# Nanobody design against an amphioxus lecithin retinol acyltransferase-like protein

The target was the lecithin retinol acyltransferase-like protein of Branchiostoma floridae, possibly one domain of it: MDPSDVRRNNEDAVAECEKGDLIEFPRKKFGGSVSHWAAYVGRGRVIHFTGENKMSAKIQEDRFWDVVGDSVAIINNYLDGEKDVPPREKIVENARSKLGTTGYDAARNNCEHFATWCRYGVKWSQQVC

The starting nanobody, numbered sequentially along its chain, was: QVQLVESGGSLVQPGGSLRLSCAASGRTNYLRVMGWFRQAPGKEREFVAAIALRGDTTNYADSAKGRFTLSRDNTKNTVYLQMNSLKPDDTAVYYCAAKLHTKYVLEADRYLYWGQGTQVTVSS

Predicted structure:
């Protein structure tokens, strides 16, 4: 896949994204089978559970372009048909309420759990890490 | 992560019909638009038709309106281009393409996944 095509896809992702959307970043290192997840909070920024390692991981706000890397960004609200969705500003409020929270429960919480909790109020993950 | 495979390209007489198919496999749940582009010898790749995978909204190039119909099956993994009243000017390689976002459906550089192409030849 041409890097410029990935870049254009990601420009369209951030332009189409709305507050409270969940963004999936499939990581090529694992054949795309393991993804990073974030909640979009507007103005090109996301809130997500991330860190260099399990001991340093925390919930923080970062720019979309610093998070996406070489991934193809996917707007992925996959539980919208199954779970209630609060107003978009409430989703952002949920995400902001957890800023600075550390990863003491990293074994029970991952980036997808945080993202789904922000939007749906439940911690859910399709991936086993 | 997504593969697109076209089929159905053939030699056909002017006025004839063909049905092209594009089967998508892999992580297809997140596709938002599938479409068709074509490239004739010595010409640039041009938009033919696209369908939104939510709500089934279609867009057609002027050259396709009234003659071509884009549809998909209930599984959302396969799209069809029914081409009627074919003309020699329709001779081209037809490419299936897919994208993850709903804007800029006419612009080829906004489509992330592409098939290998299928040849359509309209000639006596």
């Amino acid at each position: 896949m041409d890097p410029s095509d990935v870049r254009r896809n990601n420009e369209d992702a951030v332009a189409e994204c709305e507050k409270g959307d969940l963004i999936e970043f499939p990581r090529k290192k694992f054949g795309g089978s393991v993804s990073h997840w974030a909640a979009y909070v507007g103005r090109g920024r996301v809130i997500h559970f991330t860190g260099e390692n399990k001991m340093s991981a925390k919930i923080q706000e970062d720019r979309f372009w610093d998070v996406v890397g070489d991934s193809v960004a996917i707007i992925n609200n996959y539980l919208d048909g199954e779970k209630d969705v609060p107003p978009r500003e409430k989703i952002v409020e949920n995400a902001r309420s957890k800023l600075g929270t550390t990863g003491y429960d990293a074994a029970r919480n991952n980036c997808e759990h945080f993202a789904t909790w922000c939007r749906y109020g439940v911690k859910w993950s399709q991936q086993v890490c | 992560q997504v593969q697109l495979v076209e089929s159905g390209g053939s030699l056909v007489q002017p006025g004839g019909s063909l049905r092209l198919s594009c089967a998508a496999s892999g992580r297809t749940n997140y596709l938002r638009v599938m479409g068709w582009f074509r490239q004739a010898p010595g010409k640039e790749r041009e938009f033919v038709a696209a369908i939104a995978l939510r709500g089934d909204t279609t867009n057609y190039a002027d050259s396709a309106k009234g003659r071509f119909t884009l549809s998909r099956d209930n599984t959302k993994n396969t799209v069809y281009l029914q081409m009627n009243s074919l003309k020699p000017d329709d001779t081209a390689v037809y490419y299936c393409a897919a994208k993850l976002h709903t804007k800029y459906v006419l612009e080829a550089d906004r489509y992330l996944y592409w098939g290998q192409g299928t040849q359509v030849t309209v000639s006596s």

Every structure and binding outcome described here was computed, not measured.

## Leucine 100 to threonine and lysine 103 to isoleucine

Both mutations lay in the binder's CDR3 loop. Leu100 only grazed target Asn9, Val72, Ala73 and Ile74, as Lys103 did target Ala15 and Glu16. Predicted binding grew stronger, and this variant replaced the starting design as the reference.

Thr100 hydrogen-bonded to target Asn9 and rested against Ile74, while Ile103 lay against target Asp12 and Ala15. In CDR1, Tyr30 left target Asn76 to pack against Glu24 and Pro26, hydrogen-bonding to Glu24, and binder Arg27 lost its salt bridge to that glutamate. Closer packing may have helped, but this variant could not separate the two mutations.

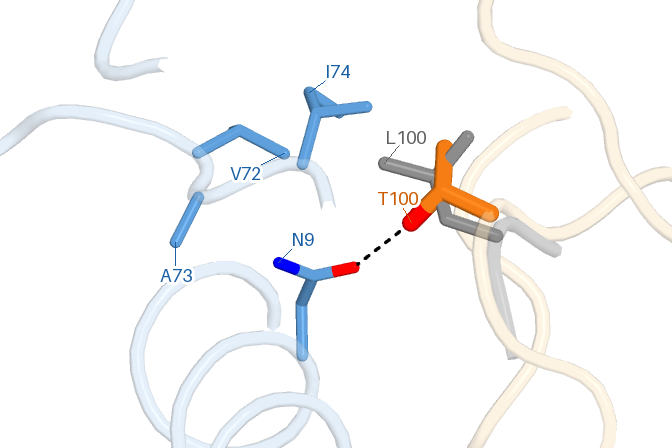
Leucine 100 (gray) to threonine (orange), with target Asn9, Val72, Ala73 and Ile74 in blue. In every panel, a dashed line is a polar contact in that particular model; the description keeps to bonds found in a majority of the models.

## Arginine 110 to tyrosine

Arg110, in CDR3, lay against target Arg8 and Asp12, forming a salt bridge with the latter. With tyrosine in place, the nanobody was predicted to bind far worse, and the reference was kept. The variant could not be placed reliably on the target. Losing the positive charge opposite the aspartate was a plausible cause.

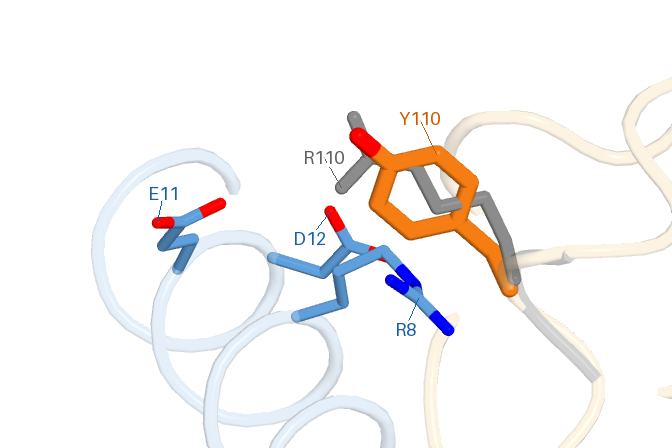
Arginine 110 to tyrosine, overlaid on the reference pose, with target Arg8, Glu11 and Asp12.

## Tyrosine 104 to asparagine

Tyr104, in CDR3, leaned on target Asp12. The asparagine variant outperformed the reference in the predictions and took its place. Asn104 hydrogen-bonded to the same aspartate, suggesting that a compact amide suited this carboxylate better than a bulky ring.

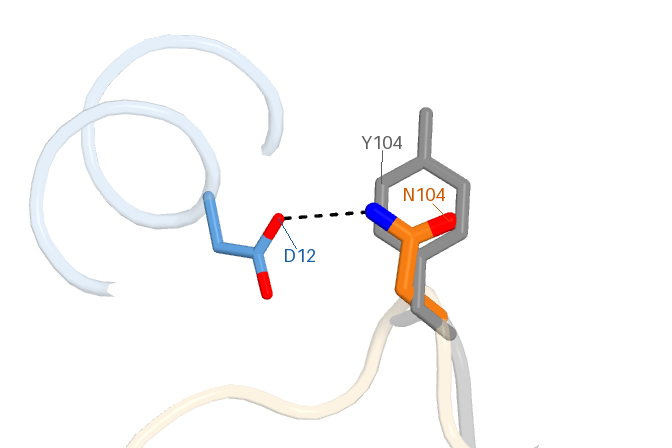
Tyrosine 104 to asparagine, beside target Asp12.

## Isoleucine 103 to leucine and tyrosine 113 to asparagine

In the reference's CDR3, Ile103 touched target Asp12, Ala15 and Glu16, and Tyr113 touched target Met1. Together the mutations greatly diminished modelled binding, and neither was kept.

Leu103 still met target Asp12 and Ala15 but not Glu16, and Asn113 found no lasting partner. Binder Tyr30 also came away from target Glu24 and Pro26. Any of these losses could have contributed.

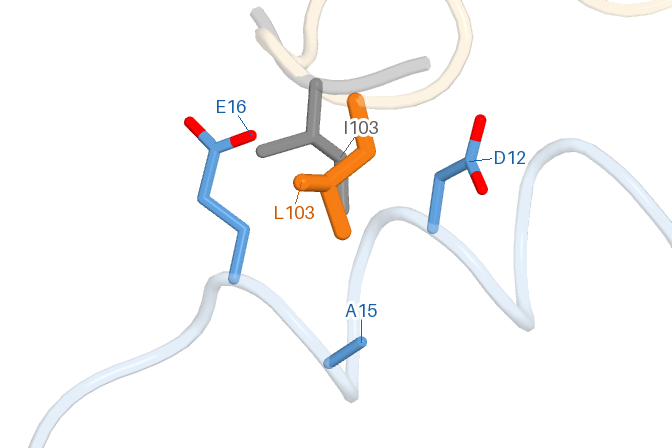
Isoleucine 103 to leucine, with target Asp12, Ala15 and Glu16.

## Histidine 101 to phenylalanine

His101, in CDR3, sat among target Asn9, Asp12, Ala13 and Ile75, with a hydrogen bond to Asn9. Predicted binding fell sharply with phenylalanine, so the reference stood. No dependable bound structure emerged. A larger ring unable to hydrogen-bond may have fitted poorly in this partly polar site.

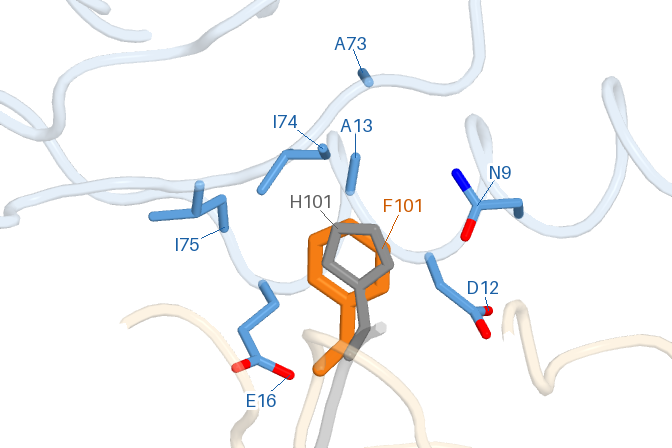
Histidine 101 to phenylalanine, among target residues including Asn9, Asp12, Ala13 and Ile75.

## Isoleucine 103 to lysine

This mutation restored the starting residue where binder Ile103 met target Asp12, Ala15 and Glu16. The variant was predicted to bind worse and was set aside.

The nanobody adopted a different pose. Lys103 formed salt bridges with target Glu18 and Asp21, hydrogen-bonded to the Glu16 backbone and touched Asp21 and Ile75, but came near the positive charge of target Arg88. The new pairings apparently did not make up for that repulsion and the lost isoleucine packing.

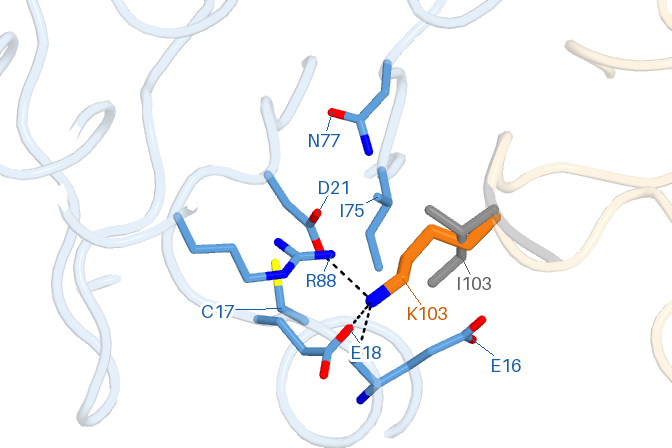
Isoleucine 103 to lysine, with the reference overlaid on the new pose near target Glu16, Glu18, Asp21, Ile75 and Arg88.

## Isoleucine 103 to leucine

Here leucine alone replaced binder Ile103 against target Asp12, Ala15 and Glu16. In computed binding the variant fell far short of the reference, which was retained.

Leu103 kept all three contacts and added a backbone hydrogen bond to target Glu16. However, binder Tyr30 shifted from target Glu24 and Pro26 to Asn76, and binder Asp109 approached the like-charged target Asp5. Isoleucine branches closer to the backbone than leucine and may have held the loop in a more suitable shape. Leucine thus produced a large predicted loss even without the mutation at 113.

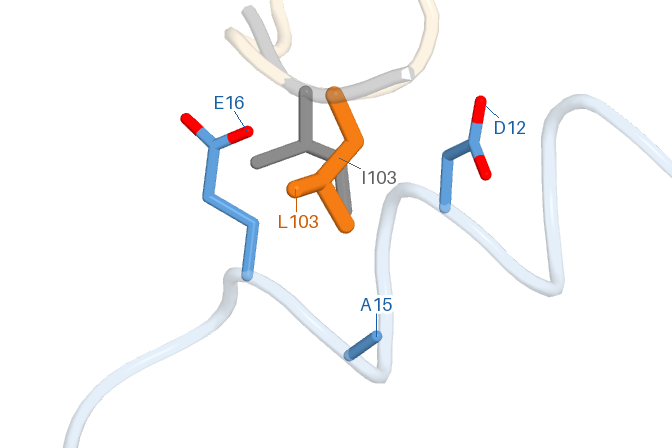
Isoleucine 103 to leucine as a single mutation, with target Asp12, Ala15 and Glu16.

## Arginine 32 to tyrosine and isoleucine 103 to histidine

Arg32, in CDR1, hydrogen-bonded to the backbone of target Ile75, while binder Ile103 rested on target Asp12, Ala15 and Glu16. The model indicated much weaker binding for the pair, and both mutations were dropped.

Tyr32 merely brushed target Glu16. His103 touched target Asp12 and Glu16, hydrogen-bonding to the latter. Binder Tyr30 again moved to target Asn76, and binder Asp109 neared target Asp5. The resemblance to the leucine variant hinted at position 103, but neither mutation was isolated.

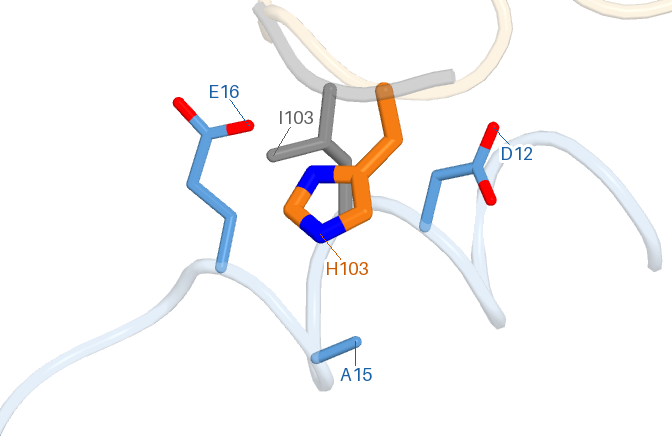
Isoleucine 103 to histidine, with target Asp12, Ala15 and Glu16.

## Histidine 101 to threonine

Binder His101 hydrogen-bonded to target Asn9 and also contacted Asp12, Ala13 and Ile75. With threonine, predicted binding strengthened, and the variant became the reference.

Thr101 touched only target Asp12 and Ala13. Binder Ile103 gained a backbone hydrogen bond to target Glu16 while releasing Ala15. Taken with the phenylalanine result, this suggested that a small side chain let the loop settle against the target helix, outweighing the lost hydrogen bond.

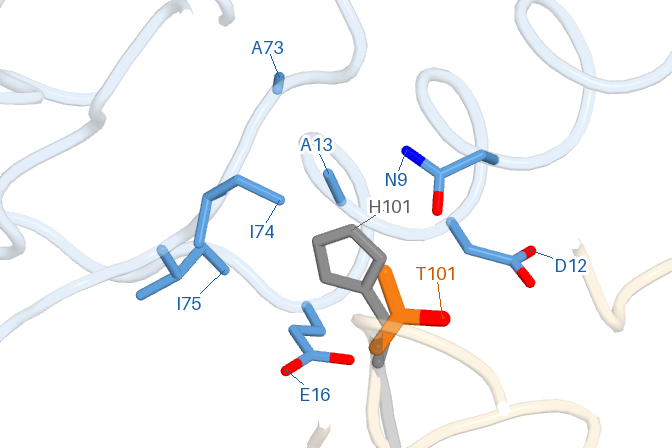
Histidine 101 to threonine, among target residues including Asn9, Asp12, Ala13 and Glu16.

## Threonine 100 to leucine

Binder Thr100 hydrogen-bonded to target Asn9 and touched Ile74. With the starting leucine restored, the nanobody was expected to bind about equally well, and threonine stayed.

Leu100 lay against target Val72 and Ile74, and binder Arg110 gained a salt bridge with target Glu11. Binder Tyr30, Ile103 and Leu112 lost their packing with target Pro26, Glu16 and Val72, respectively. These changes seemed to balance, pointing to Ile103 as the likelier source of the first variant's gain, although the surrounding sequence now differed.

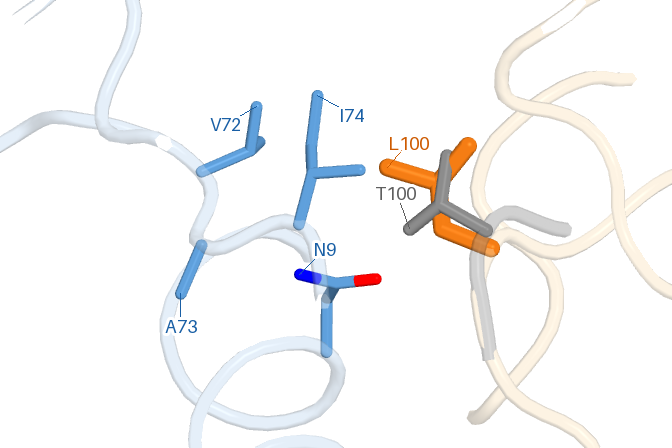
Threonine 100 to leucine, with target Asn9, Val72, Ala73 and Ile74.

## Arginine 32 to serine

Binder Arg32 reached from CDR1 to the backbone of target Ile75. The serine variant underperformed the reference in the predictions and was not adopted. Ser32 made no sustained contact, probably because it was too short to supply that hydrogen bond.

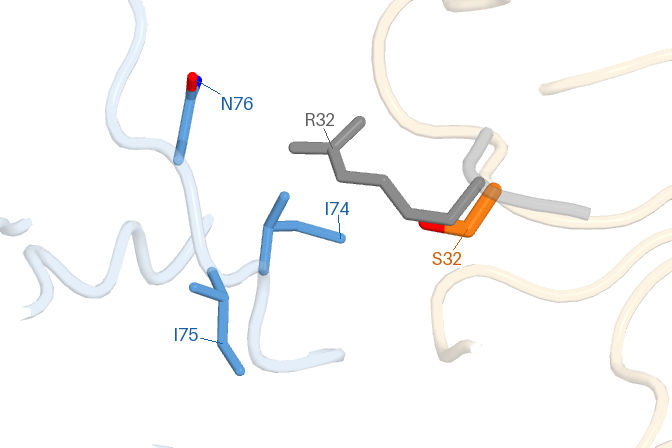
Arginine 32 to serine, with target Ile74, Ile75 and Asn76.

## Threonine 102 to lysine

Thr102, in CDR3, rested on target Glu16 and hydrogen-bonded to it through both backbone and side chain. Lysine had little effect on modelled binding, leaving the reference unchanged. Lys102 kept the packing and backbone bond but formed no salt bridge, so the threonine hydroxyl appeared dispensable.

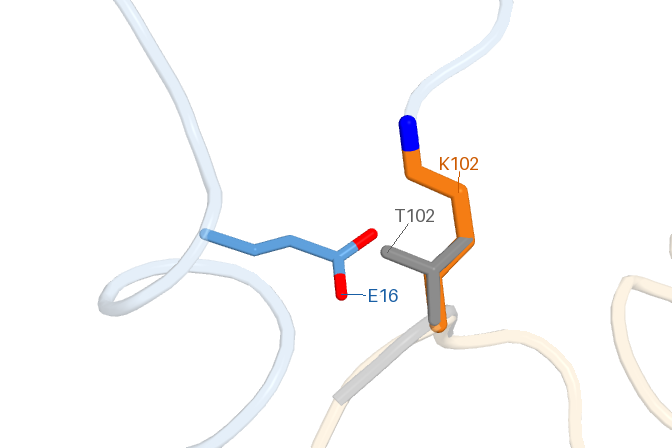
Threonine 102 to lysine, beside target Glu16.

## Valine 33 to alanine

Val33, in CDR1, had no persistent contact with the target. Predicted binding weakened with alanine, so valine remained.

Ala33 likewise had no partner. Binder Arg32 gained a salt bridge to target Glu16 and packing against Ile75, but binder Tyr30 traded target Glu24 and Pro26 for Asn76. Valine may have acted indirectly by supporting the shape of CDR1.

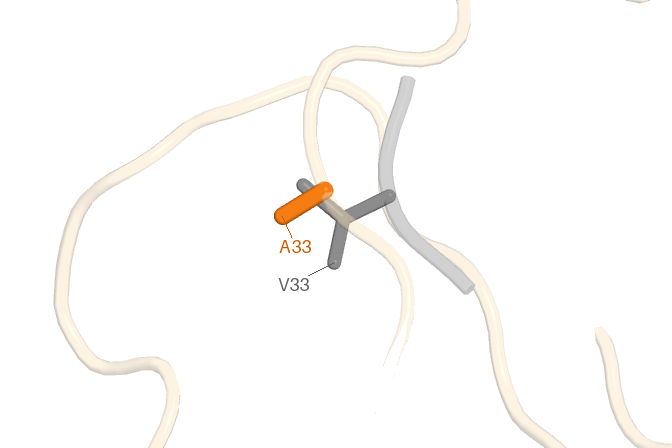
Valine 33 to alanine, with no target residue near enough to show.

## Threonine 57 to aspartate and threonine 102 to lysine

Thr57, in CDR2, lacked a stable target contact, whereas binder Thr102 engaged target Glu16. With both mutations, predicted affinity was about the same, and the reference was kept.

Asp57 remained unengaged, Lys102 behaved as before, and binder Thr101 gained contact with target Glu16. Since lysine alone had been neutral, the aspartate probably mattered little.

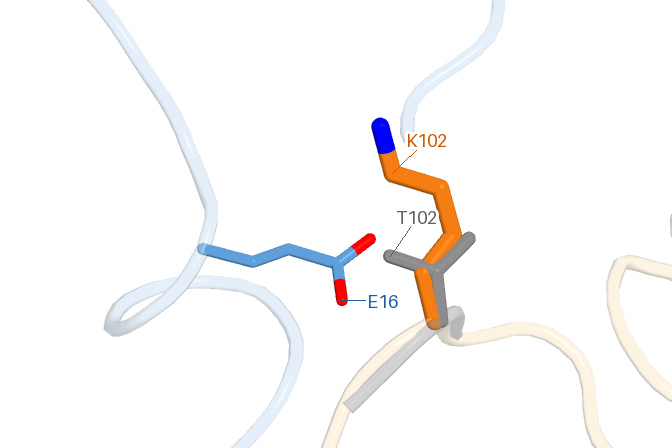
Threonine 102 to lysine in the double variant, beside target Glu16.

## Arginine 32 to methionine

Methionine offered a long, uncharged side chain where binder Arg32 bonded to the target Ile75 backbone. The variant trailed the reference in computed binding and was discarded.

Met32 held no steady contact, though binder Arg110 gained a salt bridge with target Glu11. Alongside serine, this suggested that position 32 needed both reach and a hydrogen-bond donor.

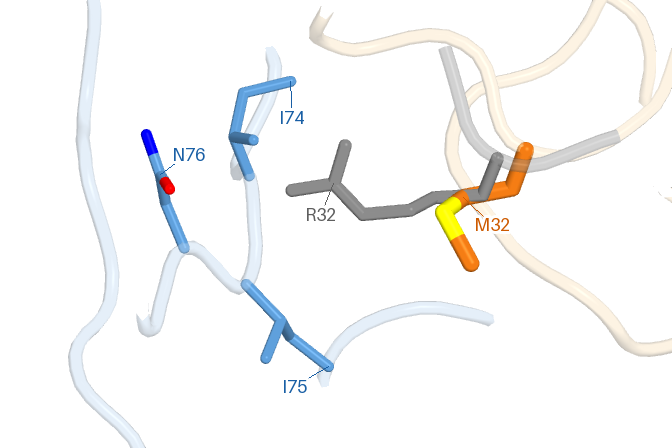
Arginine 32 to methionine, with target Ile74, Ile75 and Asn76.

## The design with Thr100, Thr101, Ile103 and Asn104

The best design carried leucine 100 to threonine, histidine 101 to threonine, lysine 103 to isoleucine and tyrosine 104 to asparagine. It was predicted to bind far better than the start, with a confidently modelled interface.

Its sequence was: QVQLVESGGSLVQPGGSLRLSCAASGRTNYLRVMGWFRQAPGKEREFVAAIALRGDTTNYADSAKGRFTLSRDNTKNTVYLQMNSLKPDDTAVYYCAAKTTTINVLEADRYLYWGQGTQVTVSS

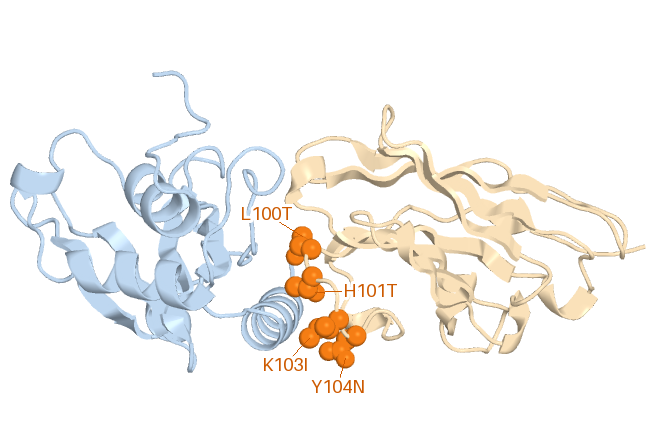
The final complex, with the target pale blue, the binder pale orange and the mutated side chains as orange spheres.

## What the predictions favored

The predictions favored a CDR3 laid along the target's helical residues from Arg8 to Glu16, centered on Asp12. On the binder, this meant small threonine at 101, beta-branched isoleucine at 103, hydrogen-bonding asparagine at 104 and positively charged arginine at 110. Position 100 accepted threonine or leucine, and 102 threonine or lysine.

Binder Lys99 and Asp109 formed salt bridges with target Asp12 and Arg8, respectively. Binder Leu112 covered target Met1, Asp5, Asn9 and Val72, with binder Tyr113 also on Met1. None of these was varied alone.

In CDR1, the predictions favored Arg32 reaching the target Ile75 backbone, valine at 33, and Tyr30 seated on target Glu24. The binder substitutions to avoid were phenylalanine at 101, leucine or lysine at 103, tyrosine at 110, serine or methionine at 32, and alanine at 33. Variants that cost Tyr30 its hold on target Glu24 were predicted to bind worse even when they gained contacts elsewhere.